# Antibody Fv designs against an MJ1316 domain protein

The target, an MJ1316 RNA cyclic group end recognition domain-containing protein from the TACK group: MGKGRVAEIISEMLYKPGERPEDYEIIFISRDERGNTEVVRGDEIRALHDRIIVRGREIPHHRIVEIRRRGIVLWKK

The starting antibody Fv: VH: EVQLVESGGGLVQPGGSLRLSCAASGFTFSRNEMHWVRQAPGKGLEWVASIFPDGGLTYYADSVKGRFTISADTSKNTAYLQMNSLRAEDTAVYYCARGPWTGKVGFDYWGQGTLVTVSS VL: DIQMTQSPSSLSASVGDRVTITCRASQSIIMMLAWYQQKPGKAPKLLIYSATSLYSGVPSRFSGSRSGTDFTLTISSLQPEDFATYYCQQNMSMPATFGQGTKVEIK

Backbone model:
Amino acid sequence: MGKGRVAEIISEMLYKPGERPEDYEIIFISRDERGNTEVVRGDEIRALHDRIIVRGREIPHHRIVEIRRRGIVLWKK
Amino acid sequence: EVQLVESGGGLVQPGGSLRLSCAASGFTFSRNEMHWVRQAPGKGLEWVASIFPDGGLTYYADSVKGRFTISADTSKNTAYLQMNSLRAEDTAVYYCARGPWTGKVGFDYWGQGTLVTVSS
Amino acid sequence: DIQMTQSPSSLSASVGDRVTITCRASQSIIMMLAWYQQKPGKAPKLLIYSATSLYSGVPSRFSGSRSGTDFTLTISSLQPEDFATYYCQQNMSMPATFGQGTKVEIK
């Protein structure tokens, strides 16, 4: 349900003409035991089929909890 | 200007090893993926391996997993392909290519290739 | 793995012809498709990225389009320097697979 939407937003961020990846924020669950979140900008990621790569780490789409564009929430888990 | 120069190709017997080098200039590895693509004589392009920036995640074609290792030395601005347990079907021209991070652009610069021949 | 099926495998054309080459992905790759040109004895050159975007320095007679998982490279008016082999490639999933290639020959 929400996972198809995440992949679509990331694809539009990267490939839709006129979009700027640096305008996006992607929030995901860190792997630590406290369940902290991390925020990265859209220009820091590499998209693969079912995950993103951020700073040498593979992050599955299901760990993404929120995506913002210019500060406005586009999608939230 | 961006340049990629491969070296280290040659003739090797089956079961042997070679190390290919890809000397890069005009850019740094911090914002670029590095890739190896091979082309057997008279055949099409086959992706072999990739190394991603920041943390060095690596990916390999099934045909080379466990035998080939891609690496990069940022201090020398050079990527490598260590090829072990070589087989006749590994005979090809080996190209290195860069892909700007985030993968949007594809492989925008290529070297001229280095020939690897695996023969008895 | 995502398979890239490219057609035709070869074609013959004259200077000035409109040439169309197709590439089909076995599953969705969204817009993560590139087209390359390769001349004998030379490395490939990037022509089109993100399915439709013209790479810097590439003549405007080259264009790319997408319909679902079907991708097309078009050369609107073939020039003598365009006789070459063309490859598509998906870069959405590893392995980053290439199509089998299309050789464009002079008629």

The site runs from the helical residues S11, L14 and Y15 through the loop I45–H49 to the strand and turn at I53–E58. Target residues have no prefix, while H: and L: mark the binder's heavy and light chains, each numbered sequentially. Every structure and binding effect described here comes from computation, with nothing measured.

Each design is built on and compared with the reference, the best design so far. The starting Fv is the first reference.

## 1. H:E33D

Following H:E33D, the complex is predicted to show impaired binding. In the reference, H:E33 of CDR-H1 lies against R46 and forms a salt bridge with it. The variant yields no reliable bound structure, so its contacts are unknown. Aspartate keeps the charge but is one methylene shorter, which suggests that reach matters here.

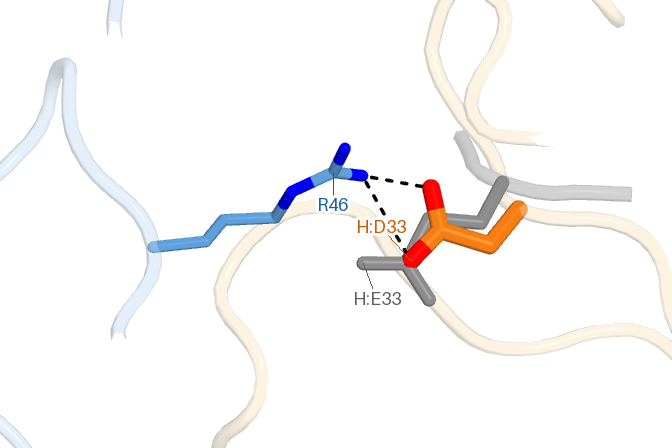
H:E33D beside R46, with the old side chain in gray, the new one in orange and target residues in blue. In every panel, a dashed line is a polar contact in that particular model; the text goes by what most predictions agree on, which may be fewer bonds.

## 2. H:Y59W

Binding-wise, the H:Y59W variant is predicted to be impaired. H:Y59 in CDR-H2 rests on I53 and E58 and hydrogen-bonds to E58. With tryptophan, the complex cannot be modelled with confidence. The indole is bulkier and lacks the tyrosine hydroxyl, so it may suit this mixed nonpolar and acidic patch less well.

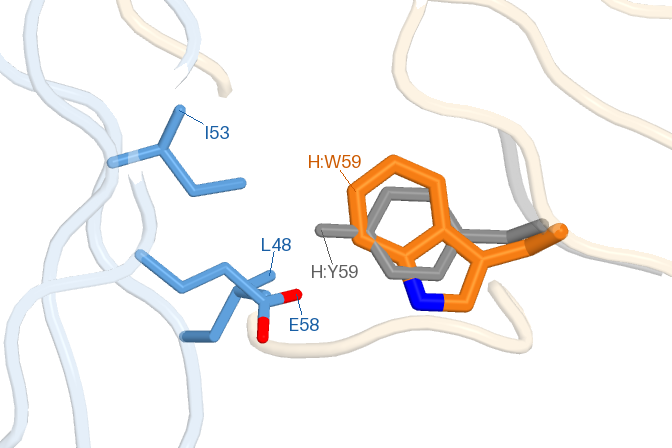
H:Y59W laid onto the reference pose, with L48, I53 and E58.

## 3. H:G55R

If this binder is edited by H:G55R, it is expected to bind less strongly. H:G55 in CDR-H2 only grazes G56, and the arginine variant has no dependable placement on the target. A long cation may be unwelcome near R55 and R57, or the binder's loop may need glycine's backbone freedom.

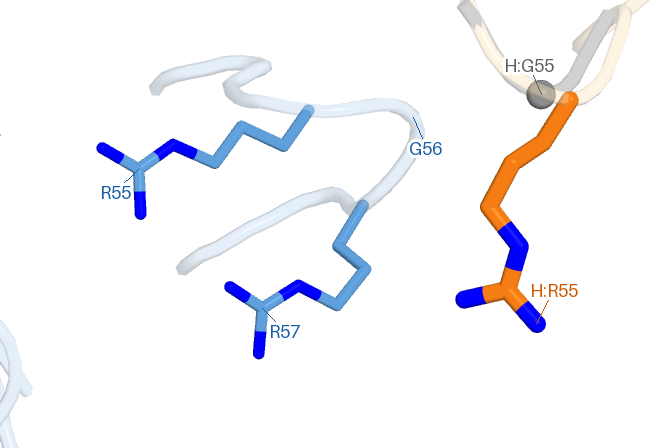
H:G55R near R55, G56 and R57.

## 4. H:G103I

As a result of H:G103I, predicted affinity decreases. H:G103 in CDR-H3 makes only faint contact with Y15 and R46. No trustworthy binding arrangement emerges with isoleucine, whose branched side chain may crowd the interface or restrict the loop.

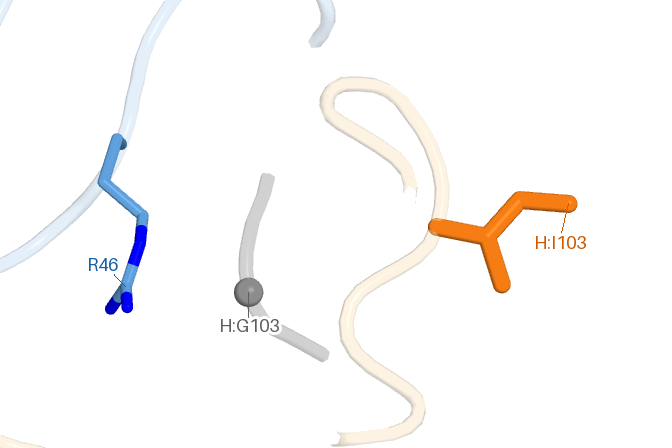
H:G103I laid onto the reference pose, beside R46.

## 5. H:G103K

Following H:G103K, the modelled complex shows impaired binding. Its geometry is again too uncertain to give contacts. Lysine could repel R46, but uncharged isoleucine is also unfavorable, so a need for glycine's small size or flexibility is the simpler inference.

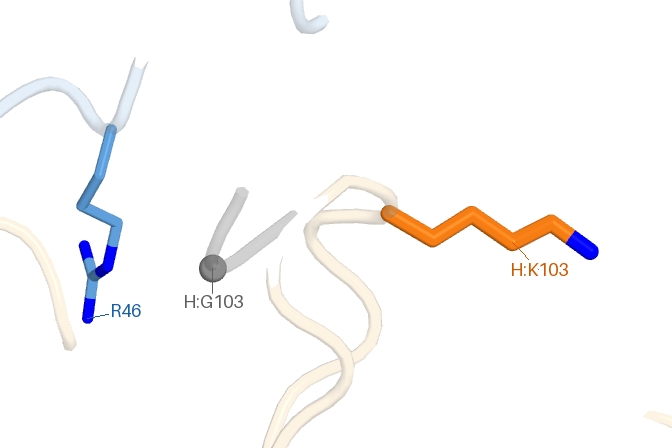
H:G103K laid onto the reference pose, beside R46.

## 6. L:S28N, L:M31I and L:M92G

Binding-wise, the variant combining L:S28N, L:M31I and L:M92G is predicted to be improved. In CDR-L1, L:S28 has no consistent target contact, whereas L:N28 makes a hydrogen bond to H49 involving the backbone. L:I31 packs against Y15 as the methionine does. In CDR-L3, L:G92 gives up methionine's packing on H49 but keeps the bond between the two backbones.

Nearby, L:I30 moves from S11 to H49, and L:M32 gains contact with L48 and H49. H:W101 loses its contact with I53 and its hydrogen bond to the E44 backbone. The light chain may be settling more closely around H49, though no single substitution can take the credit. All three carry forward in the new reference.

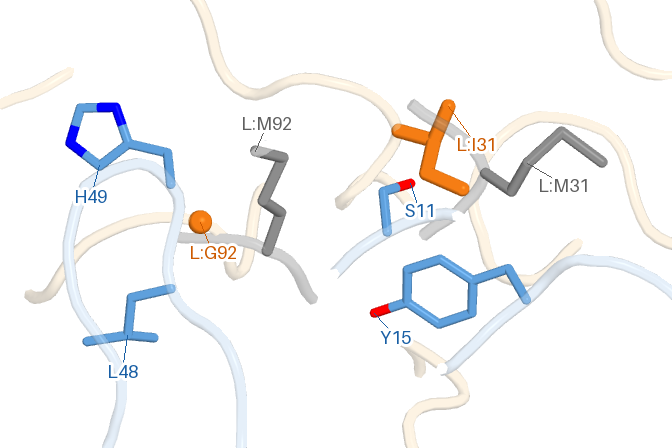
L:M92G and L:M31I with S11, Y15, L48 and H49.

## 7. H:L57F, H:V105I and L:I30L

With H:L57F, H:V105I and L:I30L together, the binder is expected to bind less strongly. H:F57 extends leucine's contacts with I53 and G56 to R57 and E58. H:I105 sits against Y15, which valine only brushes, and L:L30 leaves H49 for A7 and S11. H:D54 also gains packing on R55 and hydrogen bonds to the R55 and G56 backbones.

However, H:Y59 no longer packs against E58, and the L:N28 bond to H49 disappears. These losses may outweigh the additions, but the cost cannot be assigned to one substitution. None is kept.

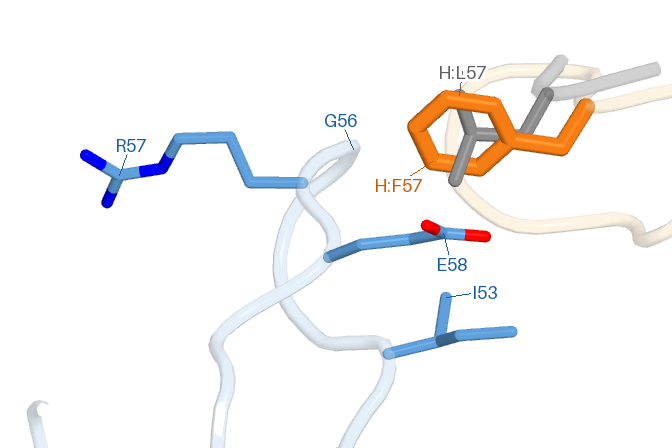
H:L57F with I53, G56, R57 and E58.

## 8. L:N91L

As a result of L:N91L, predicted affinity increases. Both asparagine and leucine at this CDR-L3 position hydrogen-bond to R46 through the backbone. No new contact appears, and L:I30 and L:M32 lose their packing on H49, so the contacts do not explain the gain. Leucine may simply be easier to bury than a polar amide. This design becomes the reference.

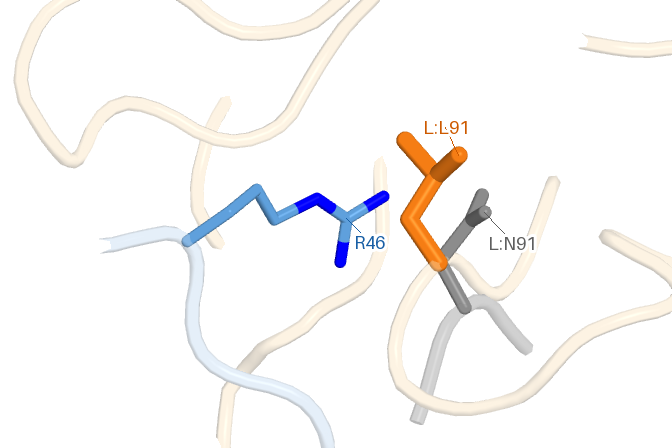
L:N91L beside R46.

## 9. H:R31Y

Following H:R31Y, the complex is predicted to show impaired binding. Neither residue at this CDR-H1 position keeps a stable contact with the target. Elsewhere, H:Y59 loses its packing against I53, so the effect may be indirect.

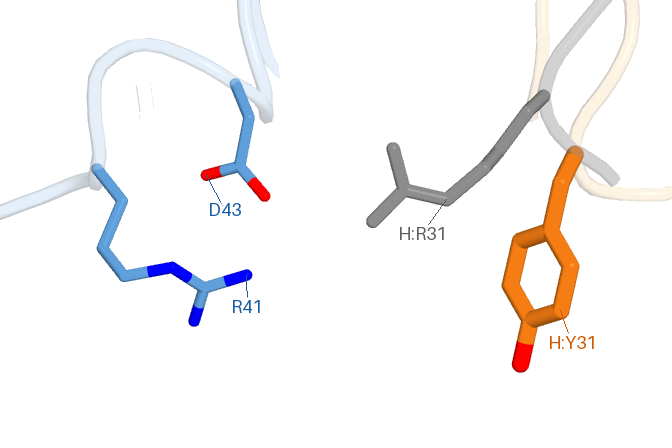
H:R31Y with target residues R41 and D43.

## 10. H:R31W

Binding-wise, the H:R31W variant is also impaired in the model. Tryptophan finds no lasting partner, and the distant L:N28 bond to H49 is lost. Both aromatic replacements remove a positive charge in the vicinity of D43. A longer-range attraction could therefore be involved, although no direct contact supports this.

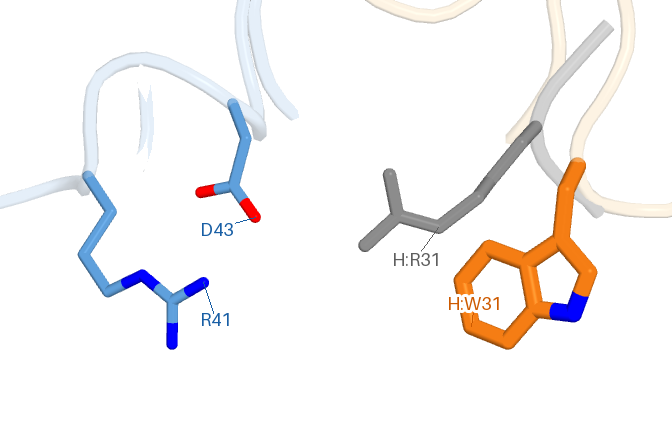
H:R31W with target residues R41 and D43.

## 11. H:P53T

If this binder is edited by H:P53T, it is expected to bind about as strongly. H:P53 in CDR-H2 just brushes G56, and threonine has no persistent target contact. The proline ring seems to contribute little, and the reference stays the same.

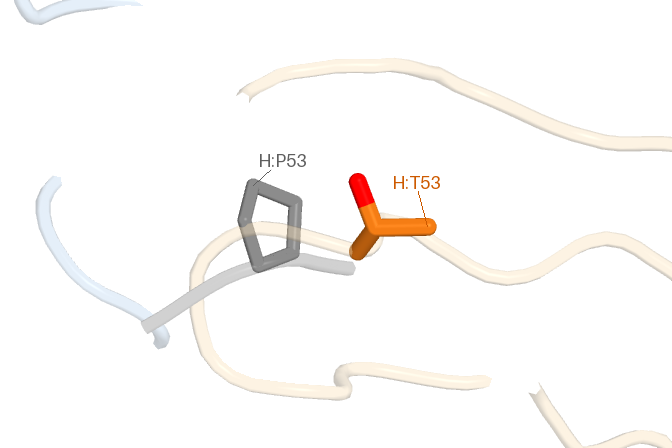
Close-up of H:P53T, with no target residue near enough to be drawn.

## 12. L:I30L

As a result of L:I30L, now made alone, predicted affinity roughly holds. Isoleucine lightly touches S11 and H49, and leucine lightly touches only H49. This marginal position appears to accept either isomer. That hints that the heavy-chain substitutions mattered more in design 7, though the reference has since changed. L:I30 is retained.

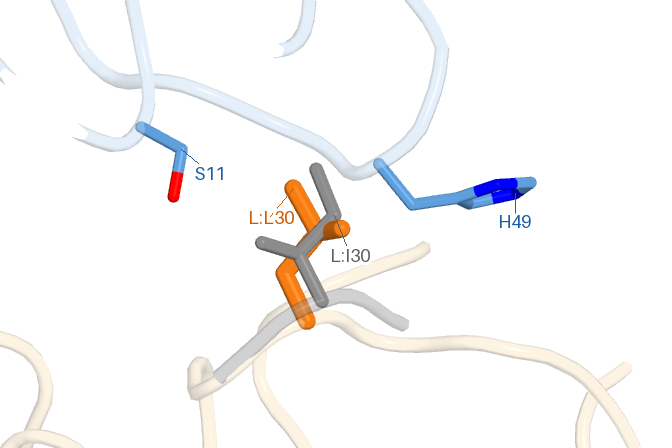
L:I30L with S11 and H49.

## 13. H:F52H

Following H:F52H, the modelled complex shows greatly impaired binding. H:F52 in CDR-H2 packs against both R46 and I53. Histidine keeps I53 and touches G56, but loses R46. Although H:L57 gains contact with R57, H:Y59 comes off I53, H:V105 comes off Y15, and L:N28 loses its bond to H49.

A phenyl ring suits both an arginine side chain and an aliphatic neighbor. The smaller, more polar imidazole probably bridges them poorly, loosening the interface well beyond its own position.

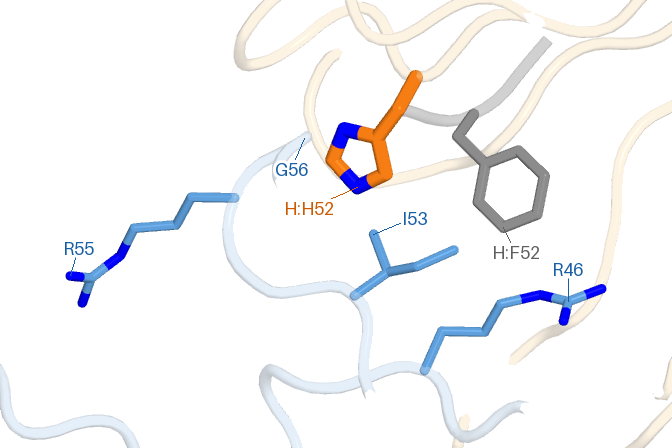
H:F52H with R46, I53, R55 and G56.

## 14. L:Q27S

Binding-wise, the L:Q27S variant is predicted to be impaired. L:Q27 in CDR-L1 only just reaches H49, and the shorter serine has no regular contact. L:M32 also loses its packing on Y15, which suggests that glutamine may help position the loop.

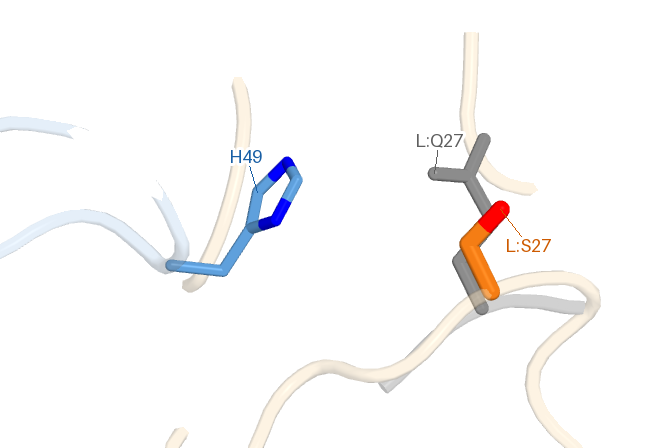
L:Q27S near H49.

## 15. H:P100Q

With H:P100Q, the binder is expected to bind about as strongly as the reference. Proline and glutamine both skim R46 from CDR-H3. H:W101 gains packing on E44, I45 and R46, while L:M32 loses Y15. These changes may offset each other, and the substitution is not kept.

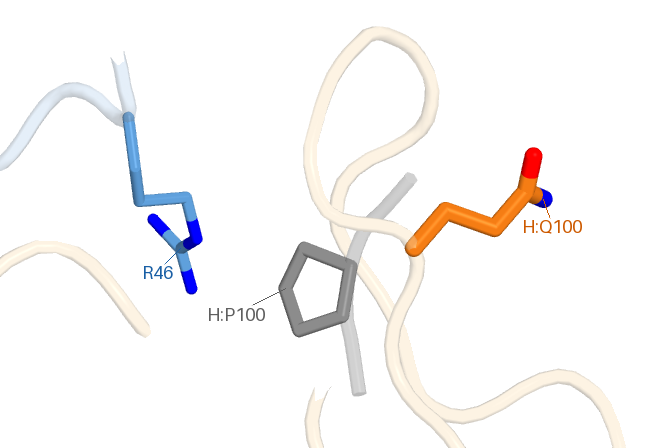
H:P100Q beside R46.

## 16. H:V105D

As a result of H:V105D, predicted affinity increases. In the current reference, H:V105 in CDR-H3 packs against Y15. Aspartate preserves that contact and adds a hydrogen bond to Y15. A carboxylate is a good acceptor for a tyrosine hydroxyl, which plausibly explains the gain. This design becomes the reference.

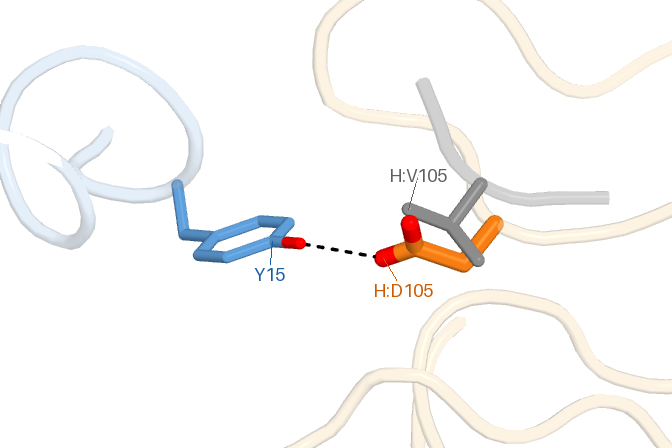
H:V105D beside Y15.

## 17. H:E33D

Following H:E33D on this newer reference, the complex is again predicted to show impaired binding. This time the contacts can be read: aspartate keeps the salt bridge to R46 but loses glutamate's packing against it. The L:L91 backbone hydrogen bond to R46 also disappears. As design 1 suggested, charge alone seems insufficient, and glutamate's length may hold R46 where both chains can engage it.

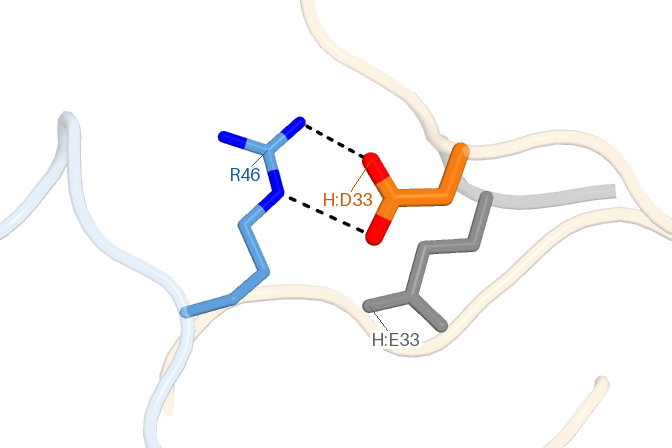
H:E33D beside R46.

## The resulting Fv

The best design overall is design 16, which carries H:V105D, L:S28N, L:M31I, L:N91L and L:M92G. It is predicted to bind far better than the starting Fv, with moderate confidence in the modelled interface.

Its sequences: VH: EVQLVESGGGLVQPGGSLRLSCAASGFTFSRNEMHWVRQAPGKGLEWVASIFPDGGLTYYADSVKGRFTISADTSKNTAYLQMNSLRAEDTAVYYCARGPWTGKDGFDYWGQGTLVTVSS VL: DIQMTQSPSSLSASVGDRVTITCRASQNIIIMLAWYQQKPGKAPKLLIYSATSLYSGVPSRFSGSRSGTDFTLTISSLQPEDFATYYCQQLGSMPATFGQGTKVEIK

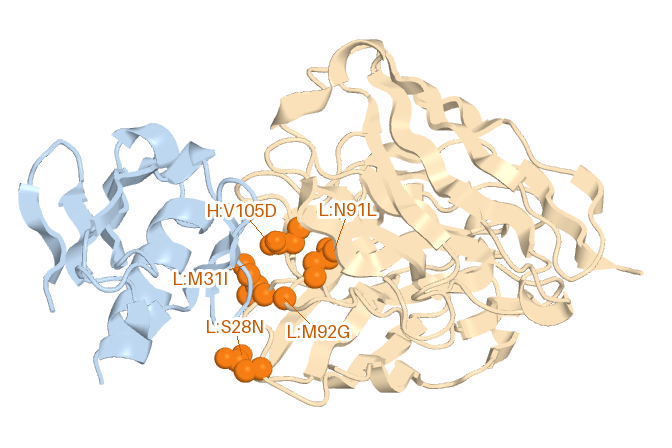
The final complex, with the target in pale blue, the binder in pale orange and side chains that differ from the start as orange spheres.

## What the target wants from a binder

The predictions favor surrounding R46 with a full-length glutamate at H:33, a phenyl ring at H:52 and a backbone hydrogen bond from L:91, where leucine is preferred to asparagine. H:F52 also covers I53, alongside a tyrosine at H:59 that hydrogen-bonds to E58.

At Y15, the models favor a hydrogen-bond acceptor, H:D105, with nonpolar packing from L:I31. H49 is held by hydrogen bonds involving the backbone from L:N28 and L:G92, while L:M32 covers A47 and L48. The substitutions at L:28, L:31 and L:92 are supported only as a set.

The predictions argue against shortening H:E33, enlarging H:Y59, putting large side chains at H:G55 or H:G103, and especially replacing H:F52 with histidine. H:R31 and L:Q27 also appear worth keeping despite little direct contact, whereas H:53, H:100 and L:30 tolerate the alternatives tried. Extra contacts alone do not ensure better predicted binding, so new ones are best added with the network around R46 left intact.